Design review of a minibinder against a MerR family transcriptional regulator

This site on a MerR family transcriptional regulator asks one binder to match several kinds of chemistry. At one end, arginines surround a tyrosine. In the middle, acidic and basic side chains lie near an exposed stretch of backbone, and at the other end a helix presents aliphatic side chains around a glutamine.

Target sequence: MRIGELAERAGTTTRTLRYYESRGLLPARRAGNGYRTYDEGDLRLIEQIRTLQDFGFDLEETRPFVDCLRAGHPAGDACPASLAVYRRKLGELDALIDQLKAVRAEVGAQLTRAELEASADLPGGPEPRCELNRDAS

The starting binder has 74 residues. Its first helix runs along the site, while the following loop and part of the second helix meet the arginine-rich end.

Starting binder sequence: GGIPRVSEPLRKLLISLLQQINRGIIEDIRMVAWILVKDDDIDEEETRRYARRYRRLVRQLRANLRAIRELRAQ

The two are predicted to dock like this:
């Protein structure tokens, strides 16, 4: 297929595909007539790149997956270098999860302090029932 | 004004998220710059469109870097 058909089928632009070629992520092949030509394997490379970028991988992080597919493996994550990228990404995500858990813990501590202060302002705190004599502050 | 003071855990999270967003912005800048400089079949209308996108991305990158500096200064 030509570059225009590849771009349409991959849901991207011919400019994006030429950029990928410039980065060495899409092979530049020519037919006997001099036109750039692409096959279903090239479509799979582009689909792999786009899927990984949608998950938050940088373009250069997609290279081990592209190389793996070009080596003839049935999936881009069939190779050790691809698995190393996954492990690194999981480490990054784990760090963000821990940071978010720390924020959640801080909000929880503030809620606990505020609830205790609200109880201390009410005459009915740890007492059995609300009294007529309430704390004015 | 500047960024309001935030708790230490929220400050660390905000810095991490801004850094992650900036990695994506930098990659977009690299692609748009390649299009503007190396793509030789771009027309005048497309050039204006990509140039506006380039300037917008650079402004956002700079704004995010300022935000990171302000958070670190707390």
């Amino acid at each position: 297929m030509r570059i225009g058909e590849l771009a349409e089928r991959a849901g991207t632009t011919t400019r994006t595909l030429r950029y990928y070629e410039s980065r060495g992520l899409l092979p530049a092949r020519r037919a006997g007539n001099g036109y750039r030509t692409y096959d279903e394997g090239d479509l799979r490379l582009i689909e792999q790149i786009r899927t990984l970028q949608d998950f938050g991988f940088d373009l250069e992080e997609t290279r081990p997956f592209v190389d793996c597919l070009r080596a003839g493996h049935p999936a881009g994550d069939a190779c050790p270098a691809s698995l190393a990228v996954y492990r690194r990404k999981l480490g990054e995500l784990d760090a963000l999860i821990d940071q978010l858990k720390a924020v959640r813990a801080e909000v929880g501590a503030q809620l606990t302090r505020a609830e205790l202060e609200a109880s201390a302002d009410l005459p009915g705190g740890p007492e059995p029932r609300c009294e007529l004599n309430r704390d004015a502050s | 004004g500047g960024i309001p003071r935030v708790s230490e855990p929220l400050r660390k999270l905000l810095i991490s998220l801004l850094q992650q967003i900036n990695r994506g912005i930098i990659e977009d800048i690299r692609m748009v710059a390649w299009i503007l400089v190396k793509d030789d079949d771009i027309d005048e209308e497309e050039t204006r469109r990509y140039a506006r996108r380039y300037r917008r991305l650079v402004r956002q990158l700079r704004a995010n870097l300022r935000a990171i500096r302000e958070l670190r200064a707390q």

All structures and binding changes described here are computational predictions, not experimental observations. Each round makes one or more swaps in the best design so far, called the parent.

Round 1. The swap L13I changes a leucine in the binder's first helix that rests against target Q99, L100 and V103. The calculation strongly disfavors it, and the starting design remains the parent. The variant has no reliably modelled position on the target. Isoleucine has the same volume as leucine but branches next to the backbone, which may suit the helix or this surface less well.

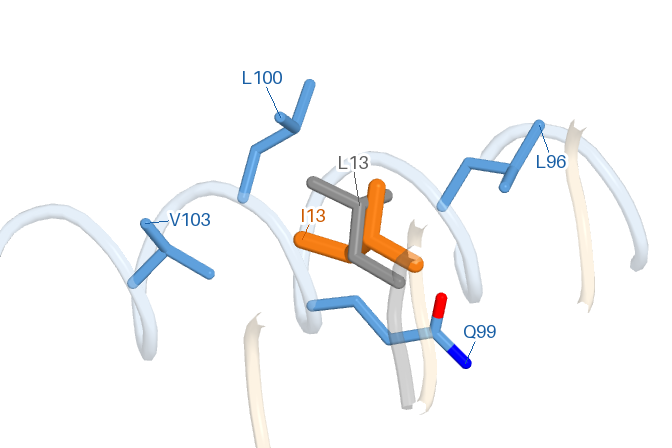
L13I, with the old side chain in gray, the new one in orange, and target L96, Q99, L100 and V103 in blue. Throughout, dashed lines are the polar contacts of just the one model drawn; the text counts only contacts that most of the models share.

Round 2. L13V, L17I, R30E and W34F are made together in the first helix. Binder L13 contacts target Q99, L100 and V103, binder L17 grazes target L96, and binder R30 lies near the like charge of target R23. Binder W34 covers target R18, Y19 and S22 and hydrogen-bonds to the serine. The set is strongly disfavored and is dropped. No dependable complex emerges, so blame cannot be assigned, though added branching near the backbone and a smaller aromatic ring are both plausible costs.

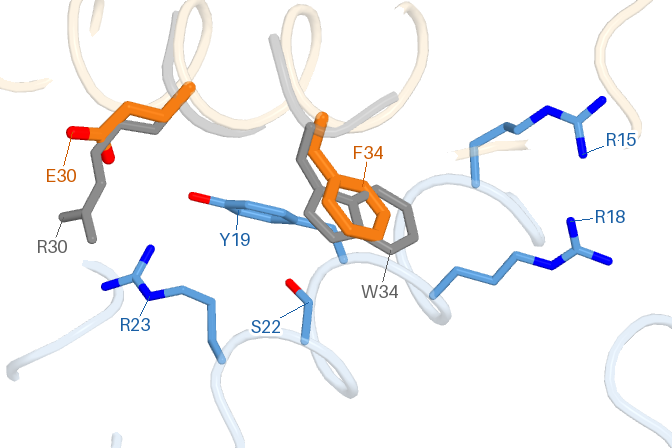
W34F and R30E beside target R15, R18, Y19, S22 and R23.

Round 3. E27D shortens a first-helix glutamate that hydrogen-bonds to target Y19, forms a salt bridge with target R23 and touches target L59. The calculation favors the swap, and the variant becomes the parent. Binder D27 now hydrogen-bonds to the backbone of target L59, despite sitting near the negative charge of target D58. Farther away, binder P9 loses contact with target E106. A short side chain anchored to backbone may be worth more here than the flexible, longer-reaching contacts it replaces.

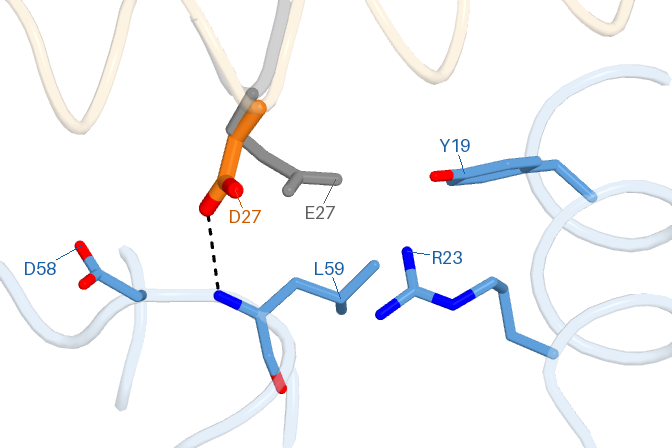
E27D with target Y19, R23, D58 and L59.

Round 4. D39K reverses the charge of a binder loop residue that lies against target R15 and forms salt bridges with target R15 and R18. This swap is heavily disfavored, so the aspartate stays. The lysine makes no lasting contact with the target, probably because a positive side chain both forfeits the salt bridges and is repelled by the arginines.

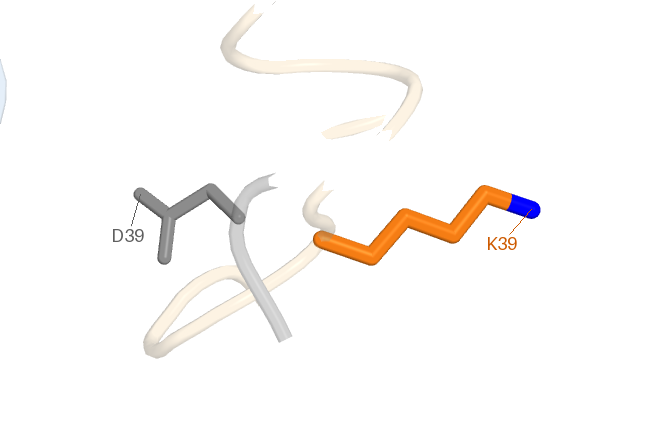
D39K, with the old binder superimposed on the new pose and no target residue near enough to draw.

Round 5. D40G removes the side chain of the next loop residue, which has no persistent target contact. The glycine is favored by the calculation and is carried forward. Its backbone hydrogen-bonds to target R15, and binder D39 gains packing against target R18. Glycine allows backbone angles that other residues resist, which may let the loop settle around the arginines.

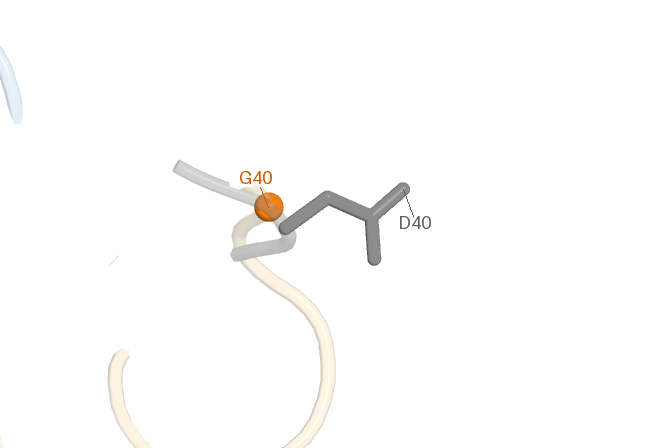
D40G, with no target residue close enough to be drawn.

Round 6. This round combines K12N, D41G, I42L and E46K. In the first helix, binder K12 brushes target Q99. The other positions all meet target R15: loop residue D41 through a backbone hydrogen bond, I42 through packing, and second-helix E46 through a salt bridge. The calculation disfavors the combination by a wide margin, and the parent stands. Binder N12 gains a backbone hydrogen bond to target Q99 and binder L42 still lies against target R15, but G41 hardly reaches that arginine and K46 puts a positive charge beside it. Packing on target L96, L100 and R18 also diminishes. The charge reversal is a likely cost, though it is not isolated.

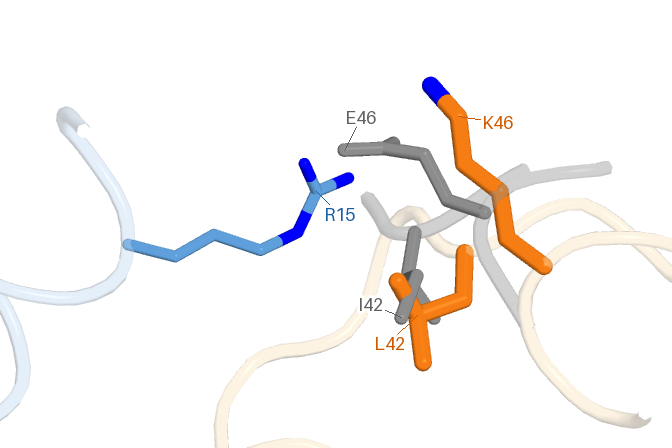
I42L and E46K around target R15.

Round 7. G40Y places an aromatic ring on the loop glycine whose backbone bonds to target R15. It is disfavored, and glycine is retained. The tyrosine finds no stable partner and binder D39 stops packing against target R18, although binder D41 gains salt bridges to target R15 and R18. With both aspartate and tyrosine trailing glycine, backbone freedom seems to be what this position needs.

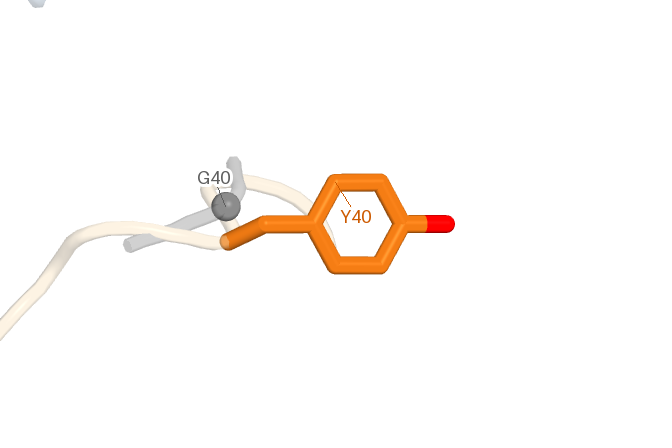
G40Y, with no target residue within drawing range.

Round 8. The swaps are L13A, L17I, I42D and L57A. In the parent, binder L13 contacts target Q99 and L100, binder L17 contacts target L96, and binder I42 contacts target R15. Binder L57, in the second helix, has no regular target partner. The result is strongly disfavored and is not kept. Binder A13 only skims target L96, Q99 and L100, binder I17 still meets target L96, and binder D42 holds no contact. Target R15 gains packing from binder E46 but loses its bond to the backbone of binder D41. An extra acid may be a poor substitute for nonpolar packing on this arginine, but the swaps cannot be separated.

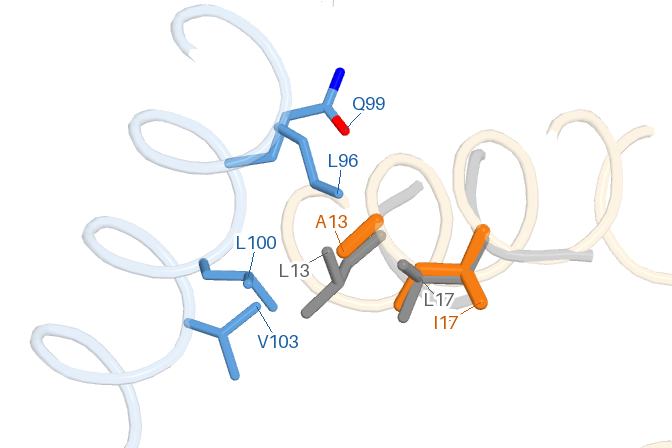
L13A and L17I facing target L96, Q99, L100 and V103.

Round 9. L13A and L57A now come with S16M and R30E. Binder L13 lies against target Q99 and L100, binder S16 hydrogen-bonds to target Q99, binder R30 grazes target Y19, and binder L57 makes no sustained contact. The calculation favors this set, and all four swaps enter the parent. Binder M16 spreads across target A95, L96 and Q99, while binder A13 and E30 touch the target only lightly and A57 stays out of contact. Binder K12 gains packing on target Q99, and binder Q20 gains hydrogen bonds to target K89 and the backbone of target G56. Methionine may supply the nonpolar cover given up at position 13, though the credit belongs to the set.

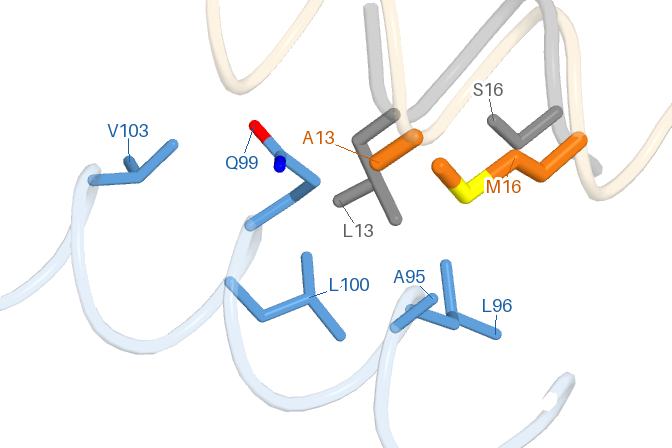
L13A and S16M facing target A95, L96, Q99, L100 and V103.

Round 10. L17F, R23F, E30D and M31S all alter the first helix. Binder L17 rests on target L96, and binder R23 pairs with target E92 near target K89. Binder E30 brushes target Y19 and R23, while binder M31 lies against target T16 and Y19. Together the swaps are strongly disfavored, leaving the parent in place. The variant cannot be placed with confidence. Losing a salt bridge, losing methionine packing or crowding the interface with rings could each contribute.

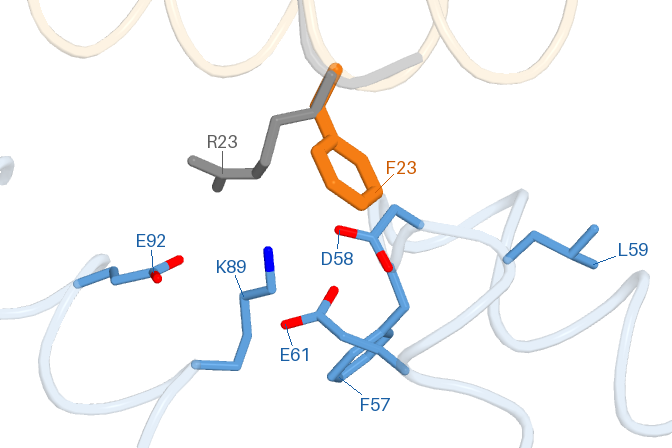
R23F, with the variant overlaid on the parent's pose, near target F57, D58, L59, E61, K89 and E92.

Round 11. M31I alone replaces the binder methionine that meets target T16 and Y19. The calculation heavily disfavors it, and methionine stays. There is no trustworthy complex to inspect, but a flexible, unbranched chain may fit beside the tyrosine in a way that shorter residues cannot. That would also be consistent with the serine in round 10.

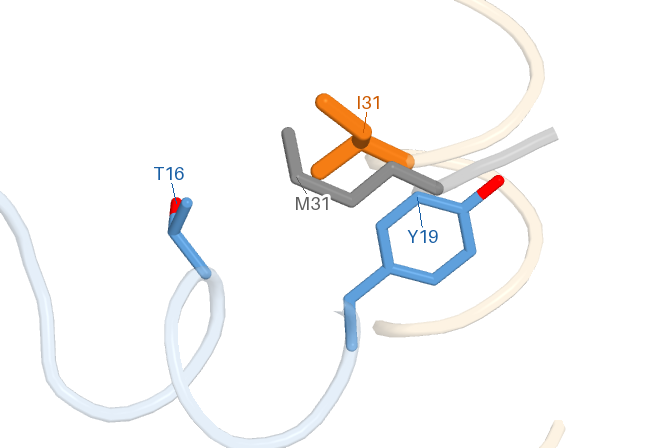
M31I beside target T16 and Y19.

Round 12. A13I enlarges the binder alanine that lightly touches target L96, Q99 and L100. The swap is disfavored and is set aside. Isoleucine does pack against target Q99 and L100, but contacts vanish between binder P9 and target V103, binder M16 and target Q99, and binder D27 and target D58. Taken with round 1, this suggests that isoleucine here disturbs the seating of the whole helix.

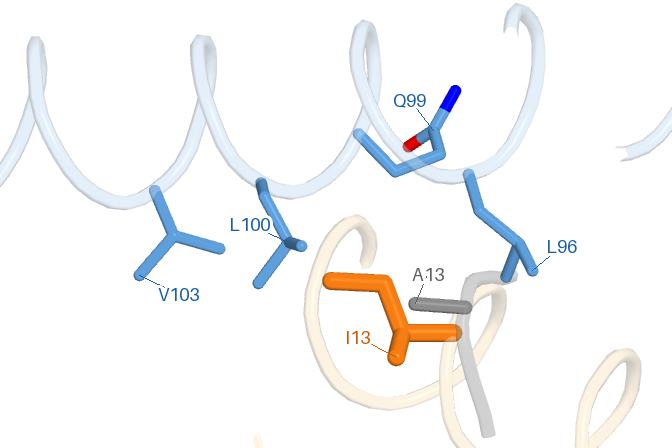
A13I with target L96, Q99, L100 and V103.

Round 13. P9N replaces a proline early in the binder's first helix that sits against target Q99, A102 and V103. The calculation is essentially indifferent, and the parent keeps proline. Asparagine retains the packing on target A102 and V103 and hydrogen-bonds to target Q99 through both backbone and side chain. Binder S7 gains a bond to target E106 and binder D39 gains packing on target R15, while binder D27 loses packing on target L59. The new hydrogen bonds may do little more than replace bonds to water.

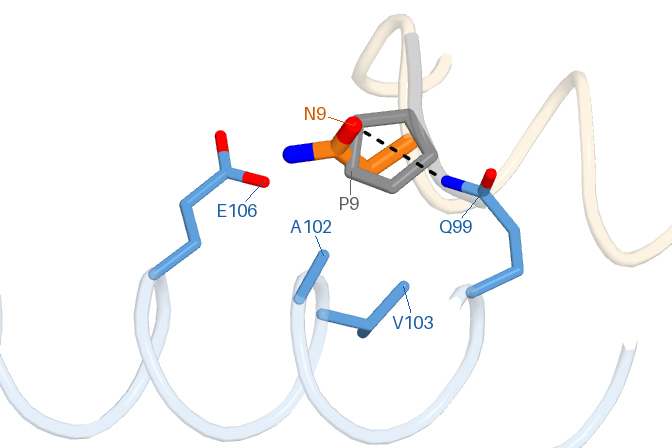
P9N with target Q99, A102, V103 and E106.

Round 14. D41A removes the carboxylate from a binder loop residue whose backbone bonds to target R15. Alanine is disfavored by the calculation, so aspartate remains. The backbone bond survives, and the contacts do not explain the result. Longer-range attraction to the target's arginines is one possibility.

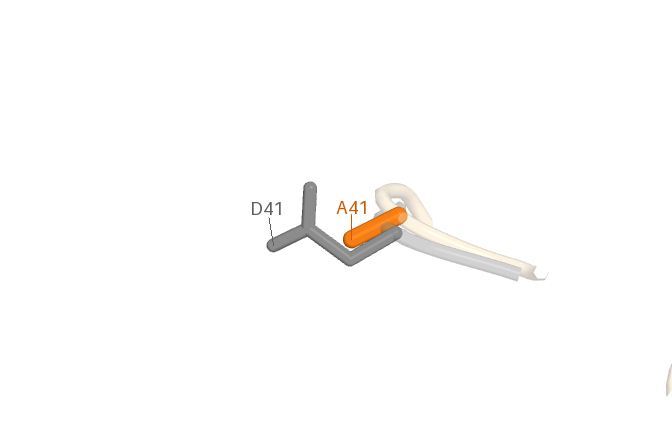
D41A, with no target residue near enough to appear.

Round 15. M16S, E30R and G40D restore starting residues, alongside Q20R. Binder M16 covers target A95, L96 and Q99, and binder Q20 bonds to target G56 and K89. Binder E30 skims target Y19 and R23, and the backbone of binder G40 bonds to target R15. The calculation strongly disfavors the group, which is discarded. Binder S16 trades packing for a hydrogen bond to target Q99, and binder R20 pairs with target E92 but sits near target K89. Binder R30 only grazes target Y19, binder D40 loses its hold on the target, and binder D27 and D39 lose packing. Undoing parts of rounds 5 and 9 probably accounts for some of the decline.

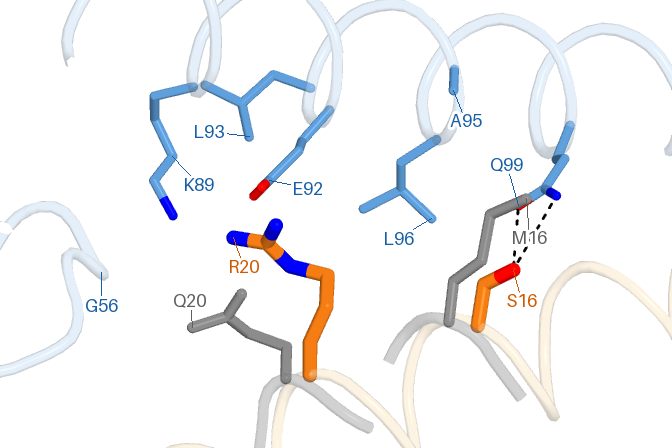
Q20R and M16S with target G56, K89, E92, L93, A95, L96 and Q99.

Round 16. E30D shortens the first-helix glutamate that just reaches target Y19 and R23. It is neither favored nor disfavored, and the parent is unchanged. Aspartate keeps only a glancing contact with target Y19, so the length of the acid seems to matter little at this edge of the interface.

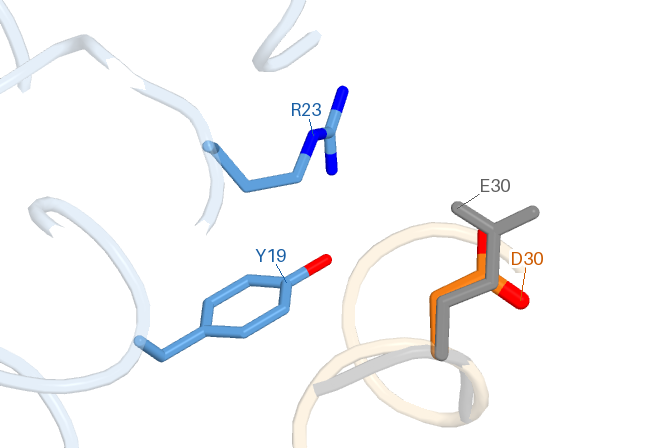
E30D near target Y19 and R23.

Round 17. L10S, M16N, E30L and W34E span the first helix. Binder L10 grazes target V103, and binder E30 grazes target Y19 and R23. Binder M16 lies across target A95, L96 and Q99, and binder W34 across target R18, Y19 and S22. This variant is disfavored by a large margin and goes no further. Its placement is too uncertain to give contacts. Making two broad packing residues polar is a plausible cause, though neither swap is tested alone.

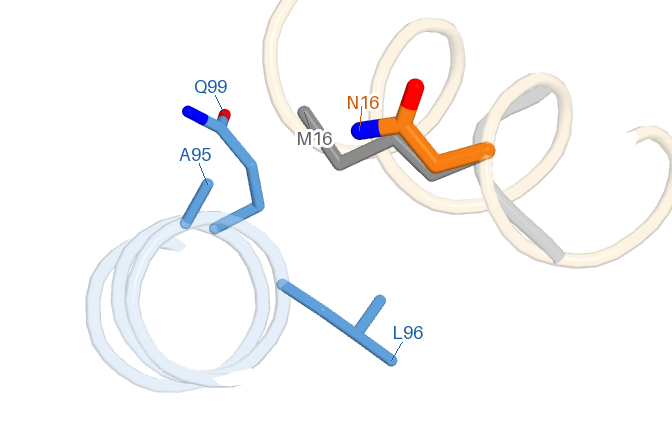
M16N, with the variant superimposed on the parent's pose, beside target A95, L96 and Q99.

Round 18. D27H, I35W, I42Y and Y50Q are made together. Binder D27 nestles against target D58 and L59 and bonds to the latter's backbone. Binder I35, I42 and Y50 press on target R15 from the first helix, loop and second helix respectively. The calculation strongly disfavors the set, and the parent holds. No reliable bound arrangement is found. Larger rings may crowd the arginine, and histidine may fail to reproduce the aspartate's backbone bond.

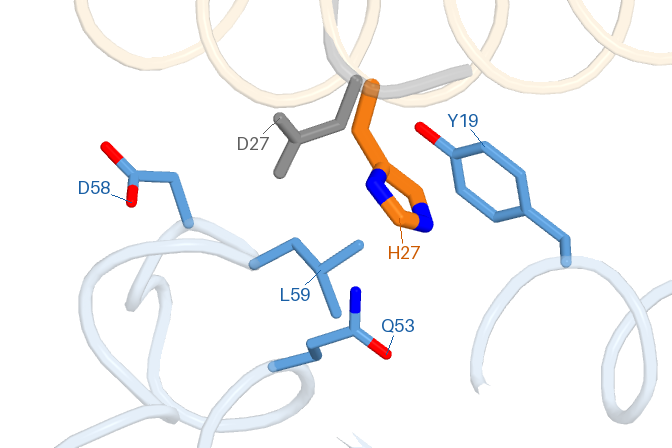
D27H, with the variant overlaid on the parent's pose, near target Y19, Q53, D58 and L59.

Round 19. Q20R by itself replaces the first-helix glutamine that hydrogen-bonds to target K89 and the backbone of target G56. It is disfavored, and glutamine is kept. Arginine forms a salt bridge with target E92 but gives up those bonds and approaches the positive charge of target K89, while binder D27 loses packing on target D58 and L59. A neutral amide appears better suited to this patch of mixed charge. The steeper fall in round 15 suggests that the other swaps there carry a cost of their own.

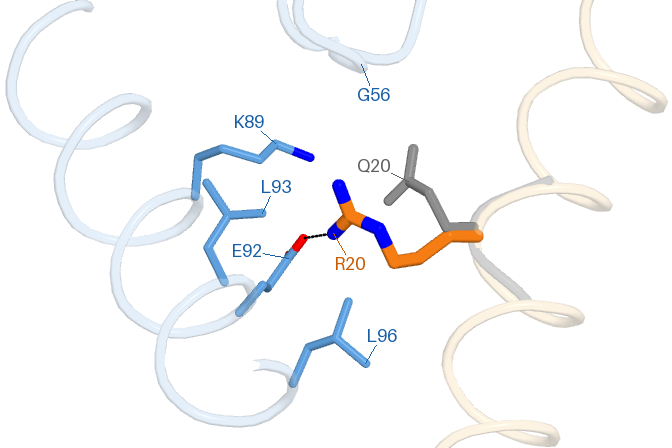
Q20R with target G56, K89, E92, L93 and L96.

The best design overall is the parent from round 9, which carries L13A, S16M, E27D, R30E, D40G and L57A. The calculation strongly favors it over the start and models its interface with confidence.

Final binder sequence: GGIPRVSEPLRKALIMLLQQINRGIIDDIEMVAWILVKDGDIDEEETRRYARRYRRAVRQLRANLRAIRELRAQ

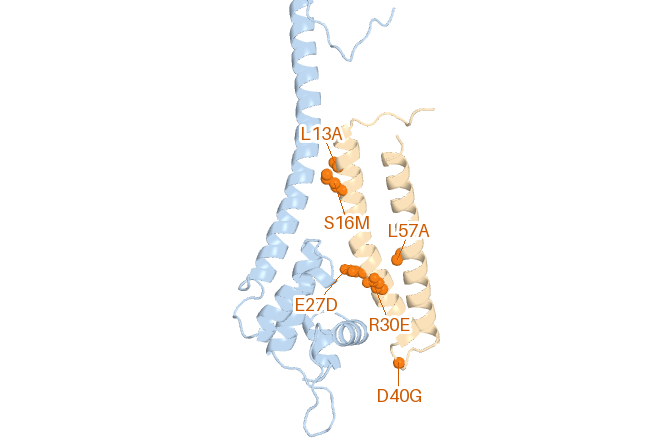
The final complex, with the target in pale blue, the binder in pale orange and the side chains that differ from the start as orange spheres.

At the arginine-rich end, the predictions favor a binder that combines negative charge, backbone hydrogen bonds and nonpolar cover. Binder D39 pairs with target R15 and R18, and binder E46 pairs with target R15, which is also enclosed by binder I35, I42 and Y50. The loop does best with glycine at 40 and aspartate at 41. Nearby, binder M31 and W34 cover target Y19, with single-swap evidence only for the methionine.

In the middle, the predictions favor polar side chains that reach target backbone: aspartate at binder position 27 for target L59, and glutamine at 20 for target G56. Binder R23 adds a salt bridge to target E92. Along the target's aliphatic helix, the favored arrangement has binder M16 and L17 providing packing beside a small A13, although that evidence comes largely from grouped swaps. Binder position 9 accepts proline or asparagine, and position 30 accepts either acid.

The predictions argue against lysine near target R15, isoleucine at binder position 13 or 31, arginine at 20, and aspartate or tyrosine at 40. They also caution against judging a swap by its own new contacts, since added packing or a new salt bridge can come with losses elsewhere along the helix.